# Nanobody designs against SepF

The target is the predicted cell division protein SepF from Mycoplasmatota, possibly a single domain of it.

Target sequence: MFFKKKKKQNTNYIKSSDKIIIKQLETDEDSVILDLADKLIDGAPLILNFDLLNVDAANKVIAFFSGVVYTLKGNIETINETVFLFANEEAFLDGSLKRFLENL

Starting nanobody, numbered sequentially rather than by an antibody scheme: QVQLVESGGGLVQAGGSLRLSCAASGFIFIPFDMYWYRQAPGKEREWVAAIRGISGGTEYADSVKGRFTISRDNAKNTVYLQMNSLKPEDTAVYYCYVKLKRDYWGQGTQVTVSA

The two are predicted to dock like this:
Amino acid sequence: MFFKKKKKQNTNYIKSSDKIIIKQLETDEDSVILDLADKLIDGAPLILNFDLLNVDAANKVIAFFSGVVYTLKGNIETINETVFLFANEEAFLDGSLKRFLENL
Amino acid sequence: QVQLVESGGGLVQAGGSLRLSCAASGFIFIPFDMYWYRQAPGKEREWVAAIRGISGGTEYADSVKGRFTISRDNAKNTVYLQMNSLKPEDTAVYYCYVKLKRDYWGQGTQVTVSA
């Protein structure tokens, strides 16, 4: 008889590309944007699609997330004209986000 | 509609300065790299300067290093080119450029540097 130890939470738990939250933004309301920011701060990469927002609203939301990403030492990656990836520094370390972006 | 509109060109004597502006509209500006190109009469269009959208990092052609400075104001969706110590060789039409799904060019602004 063996004991099965739960190892779910090891240092190589879940690769960053498996934690991506993909959302098409329908609004720039603060509650929606702040909820997404909380998820980003907690380590989930975000892929946000801005094609339903007017350009001025999209620029303001992206300026906000640029500030959040800056404090997290993260980065913003351009997928196309209206779709961007936001992630903190740690999320980029395992190479899974880079591979995900390359396979788009 | 993606639009790039340059302004600030003109006639200036050698050693003078000009500041070009490029007003951008119709696309999400902040994440994208922006570029200045120029085309002198009878010559091919050449790259002058670039500014990164994300990092704000800048790059310059060797012919303008130390004399030209590219900058951006993301609140105004505007890119600038400060041109100092101008030479007659800098005479050209200056173009703002962005690459999205396709290439977008402004209509250009003429810079003429007299000896």

All structures and effects described here come from a computational model, so they are plausible predictions that no experiment has checked.

## F32V

The first design changed the nanobody's F32, in CDR1, which lay against target residues T78, E81 and F84. Predicted affinity decreased sharply, and the starting design remained the incumbent. The model found no reliable pose, probably because valine is too short to cover the surface that the ring had covered.

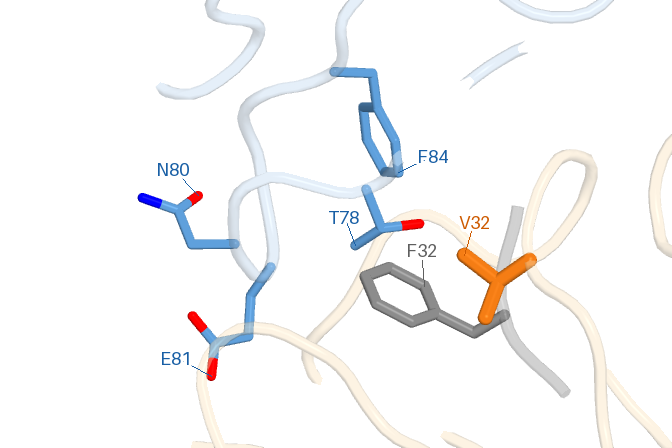
F32V near target T78, N80, E81 and F84, with the old side chain gray, the new one orange and the target blue. Throughout, dashed lines are the polar contacts of just the one model drawn; some don't hold up in repeat predictions, and the text doesn't count them.

## G26A

G26, also in CDR1, only grazed V55 on a target helix. With alanine there, predicted affinity was essentially unchanged, and the change was not kept. A26 grazed V55 too, so a methyl group seemed to fit without adding anything.

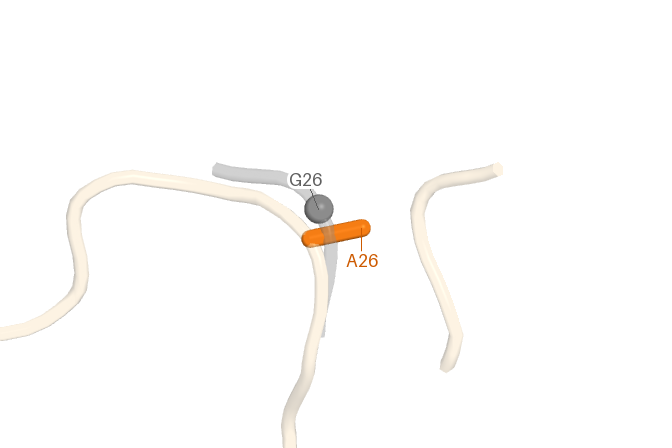
G26A, with no target residue close enough to draw.

## I54H

In CDR2, I54 rested against I76 on a target strand. Histidine made the modelled interaction stronger, and this design became the incumbent. H54 hydrogen-bonded to the target's S66 and touched V69, N75 and I76. A polar ring may suit this mixed polar and hydrophobic patch better than isoleucine does.

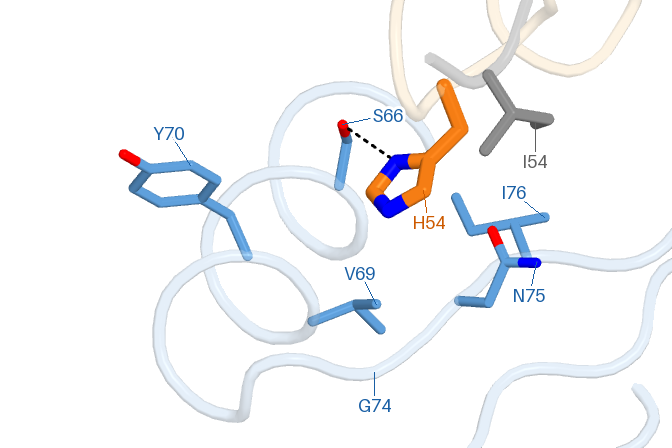
I54H with target S66, V69, Y70, G74, N75 and I76.

## I30S

I30 of CDR1 sat against I62 and A63 on a target helix. Replacing it with serine decreased predicted affinity greatly, so the I54H incumbent stood. No dependable pose emerged, and a small hydroxyl side chain is probably a poor partner for that hydrophobic face.

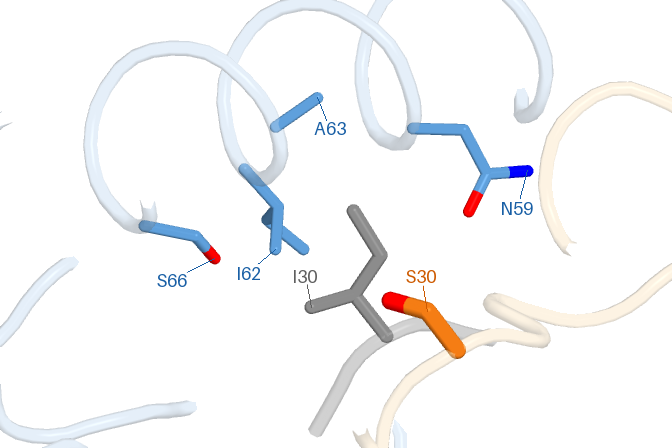
I30S with target N59, I62, A63 and S66.

## I28D

The CDR1 residue I28 nestled among the target's F50, A58, I62, T82 and F84. The modelled interaction became much weaker with aspartate, and the complex could not be placed with confidence. Burying a carboxylate in such nonpolar surroundings would probably cost it its water with little in return.

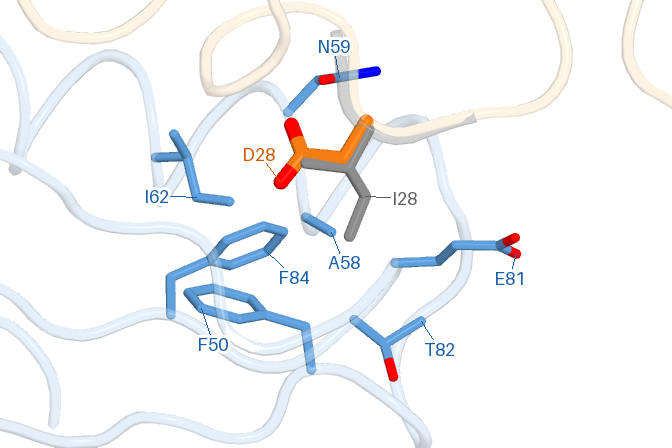
I28D laid onto the earlier design's pose, with target F50, A58, N59, I62, E81, T82 and F84.

## H54F

This design put phenylalanine in place of the nanobody's H54, which had hydrogen-bonded to target S66 and touched V69, N75 and I76. A large decrease in predicted affinity followed. F54 kept contact only with I76, suggesting that a bulky, wholly nonpolar ring fitted this patch poorly.

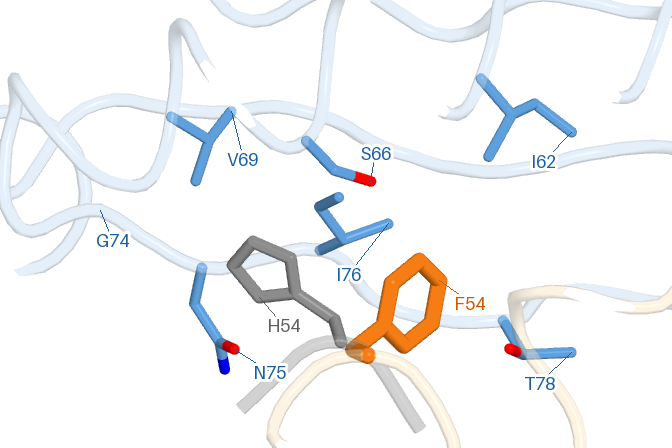
H54F with target I62, S66, V69, G74, N75, I76 and T78.

## L100H

L100, in CDR3, leaned on E81 in a target loop. Predicted affinity decreased with histidine, so leucine stayed. H100 still touched E81, and the contacts therefore did not explain the loss.

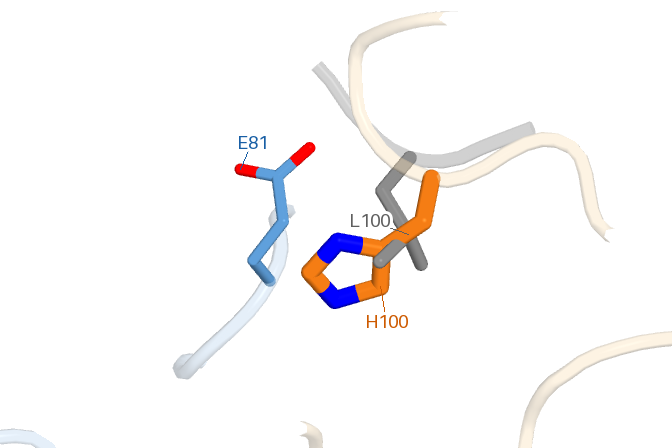
L100H beside target E81.

## I30T

Threonine was next to replace the nanobody's I30, the partner of target I62 and A63. The modelled interaction was far weaker, with no trustworthy pose. Threonine branches like isoleucine but is shorter and polar, so branching alone was apparently not enough.

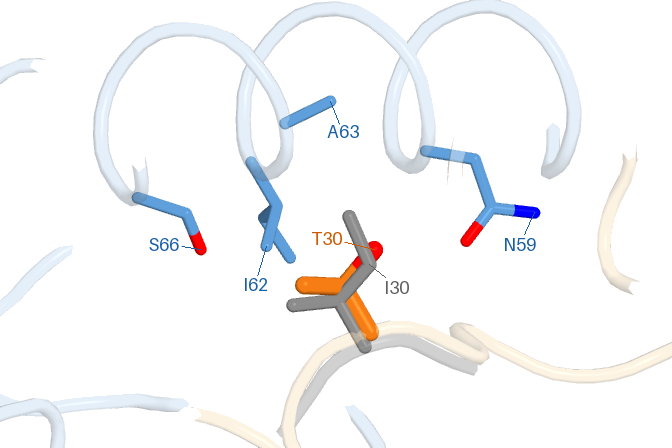
I30T with target N59, I62, A63 and S66.

## F29I

F29 of CDR1 made a backbone hydrogen bond to the target's N59. Changing it to isoleucine decreased predicted affinity steeply and left the binding pose uncertain. Isoleucine has the same backbone groups, so the side chain may have mattered indirectly, perhaps by shaping the loop.

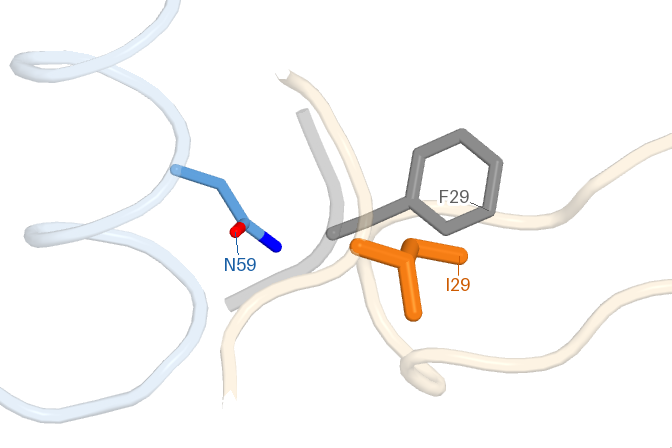
F29I beside target N59.

## I30G

This change removed the side chain of the nanobody's I30, which had covered target I62 and A63. The modelled interaction got much weaker, and no convincing pose was found. Together with serine and threonine, glycine pointed to a need for hydrophobic bulk here, although it may also have loosened the loop.

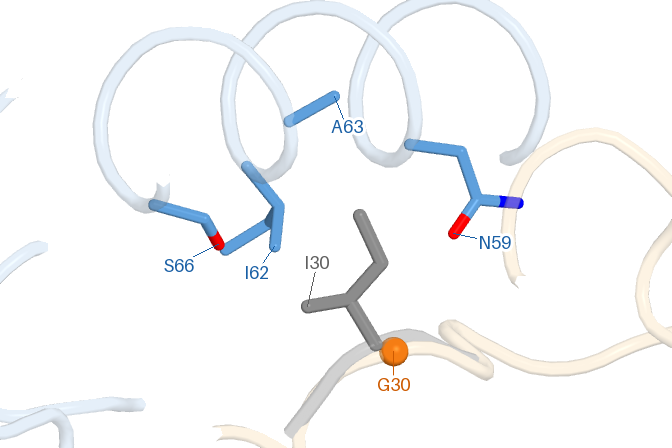
I30G with target N59, I62, A63 and S66.

## F32Y

Tyrosine added a hydroxyl to the nanobody's F32, whose ring met target T78, E81 and F84. Predicted affinity decreased by a wide margin. Y32 kept T78 and F84 and hydrogen-bonded to the target backbone at N80, but it lost E81, while the nanobody's I28 lost target T82. Accommodating the hydroxyl may have shifted CDR1, costing more than the new bond returned.

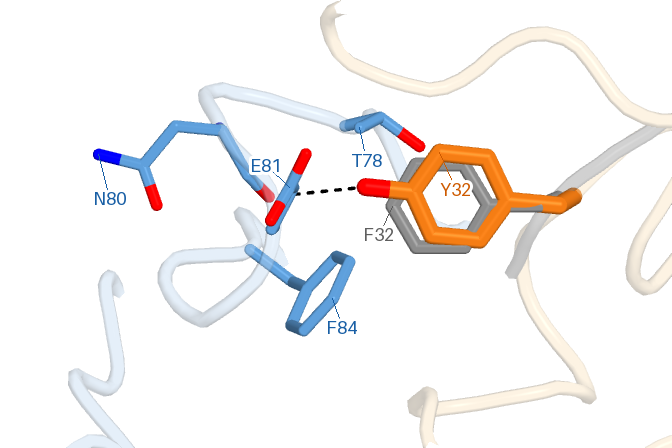
F32Y with target T78, N80, E81 and F84.

## F29W

The nanobody's F29, bonded through its backbone to target N59, was changed to tryptophan. Predicted affinity increased, and the design carrying both I54H and F29W became the incumbent. W29 kept the backbone bond, while the nanobody's I30 gained contact with target N59 and its I28 lost target I62. The larger ring made no new contact itself and may instead have adjusted how the loop sat.

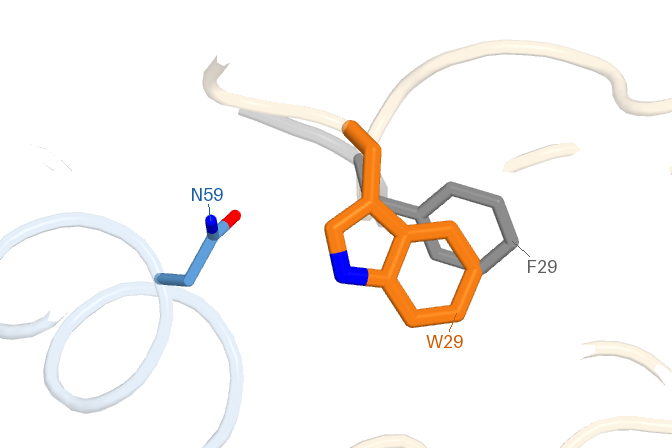
F29W beside target N59.

## P31Y

P31 of CDR1 lay against the target's I62 and F84, where a helix meets a strand. Tyrosine made the modelled interaction far weaker, and the model could not settle on a pose. The large ring may have been too much for that space, and the loop may also have missed proline's rigidity.

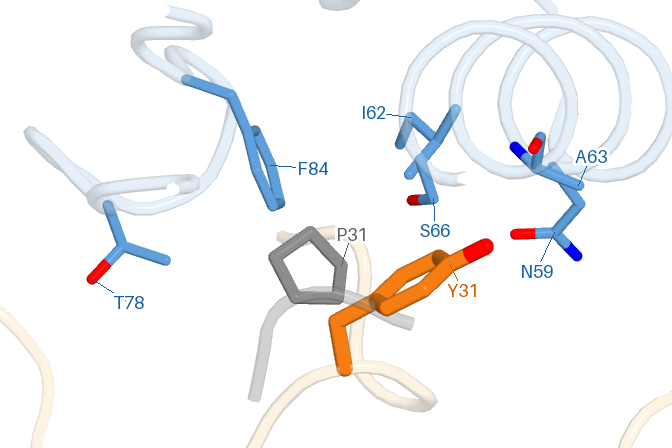
P31Y with target N59, I62, A63, S66, T78 and F84.

## H54G

In the incumbent, the nanobody's H54 touched target N75 and I76 but no longer bonded to S66. Changing it to glycine left the modelled interaction about as strong, and histidine was retained. G54 only brushed N75 and I76. Histidine's contacts thus seemed dispensable in this background, and its earlier advantage may have come partly from removing an ill-suited isoleucine.

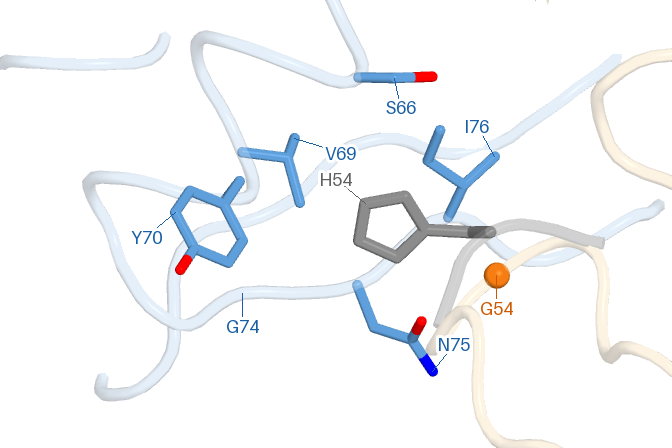
H54G with target S66, V69, Y70, G74, N75 and I76.

## G26F

Phenylalanine replaced the nanobody's G26, which had only skimmed target V55. The result was a steep decrease in predicted affinity, with no credible pose. Since alanine had been tolerated, the likely trouble was size, with the ring crowding either the target helix or its own loop.

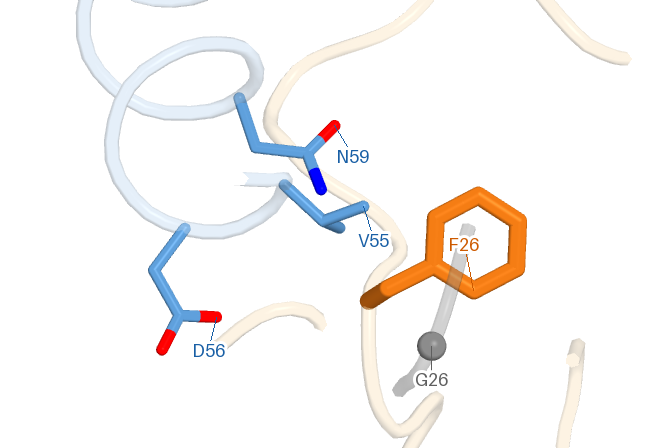
G26F laid onto the earlier design's pose, with target V55, D56 and N59.

## G26L

The same nanobody glycine, just within reach of target V55, was then changed to leucine. Again the modelled interaction got much weaker and the pose was unresolved. Even a flexible hydrophobic side chain appeared too large, suggesting that the light contact with V55 did not mark a pocket waiting to be filled.

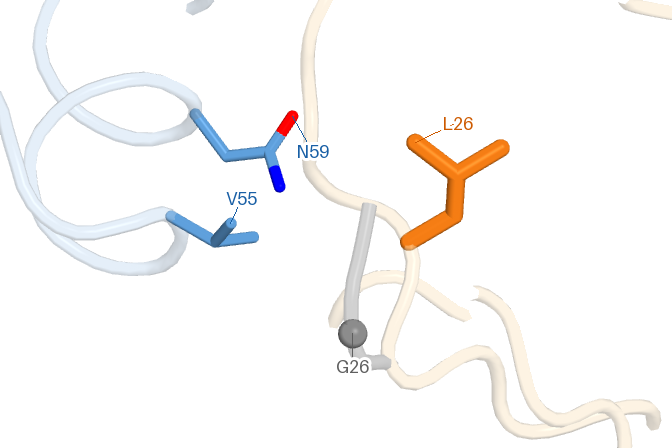
G26L laid onto the earlier design's pose, with target V55 and N59.

## W29K

This design swapped the nanobody's W29, whose backbone bonded to target N59, for lysine. Predicted affinity decreased heavily, and no firm placement emerged. With phenylalanine and tryptophan accommodated but neither isoleucine nor lysine, the position seemed to need an aromatic ring, perhaps to support the loop.

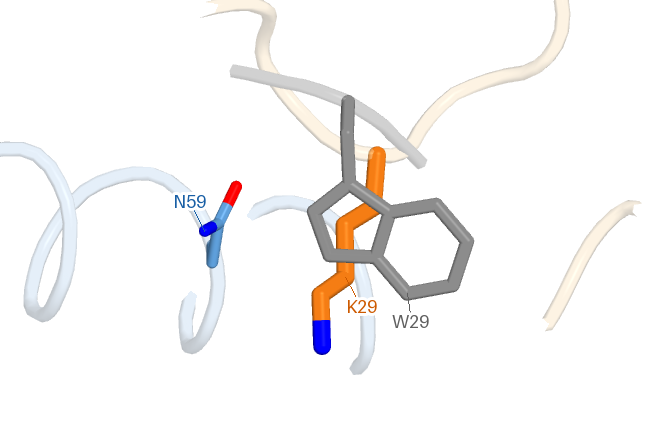
W29K beside target N59.

## F27H

In the incumbent, F27 of CDR1 also hydrogen-bonded to target N59 through its backbone. Histidine left the modelled interaction much weaker and the pose in doubt. That backbone bond did not explain the loss, though a smaller, more polar ring may have held the loop less well.

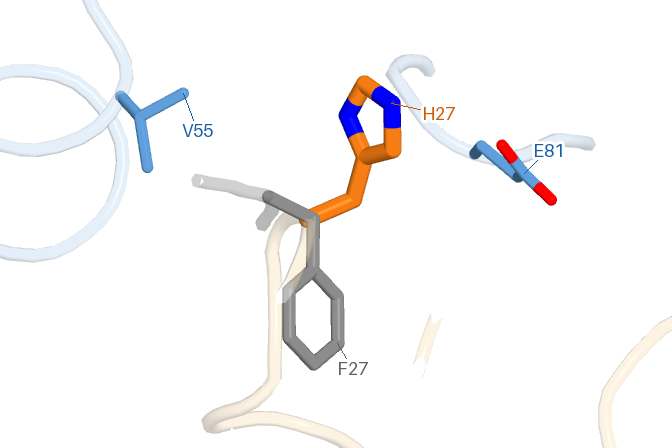
F27H with target V55 and E81.

## The final design

The best design overall carried I54H and F29W. Its predicted affinity was far higher than that of the starting nanobody, although the model was only moderately confident of the interface.

Final sequence: QVQLVESGGGLVQAGGSLRLSCAASGFIWIPFDMYWYRQAPGKEREWVAAIRGHSGGTEYADSVKGRFTISRDNAKNTVYLQMNSLKPEDTAVYYCYVKLKRDYWGQGTQVTVSA

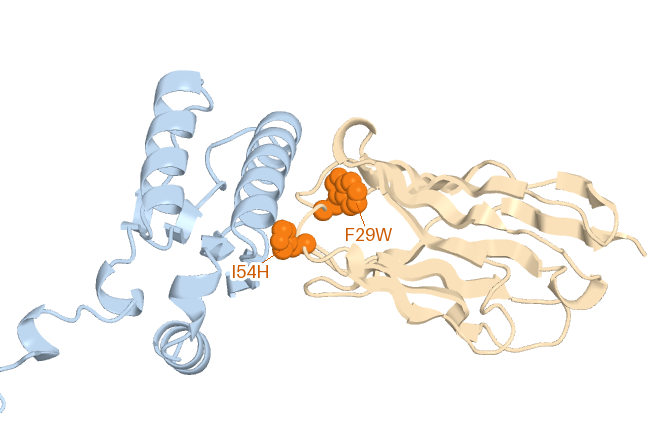
The whole final complex, with the target pale blue, the nanobody pale orange and the changed side chains, W29 and H54, as orange spheres.

## What this target wants from a binder

The predictions favor a closely fitted, hydrophobic CDR1, with nanobody positions 27 to 32 carrying most of the interface. They favor isoleucine at 28 against target A58, T82 and F84, isoleucine at 30 against N59, I62 and A63, and proline at 31 against I62 and F84. At 32, phenylalanine covered target T78, E81 and F84, and neither valine nor tyrosine could stand in for it.

Nanobody positions 27 and 29 bonded to target N59 through their backbones, yet their side chains mattered too. The predictions favor large aromatic rings there, with phenylalanine at 27 and tryptophan at 29.

Outside CDR1, the model preferred histidine at 54, near target N75 and I76, to isoleucine or phenylalanine, though glycine did about as well. In CDR3 it preferred leucine to histidine at 100, beside target E81. The nanobody's K101 also touched E81 and made a backbone hydrogen bond with it, but was never varied.

The predictions argue against a charge at 28, small or polar residues at 30, a large ring at 31 and bulky nonpolar groups at 54. They also favor keeping position 26 as small as glycine or alanine.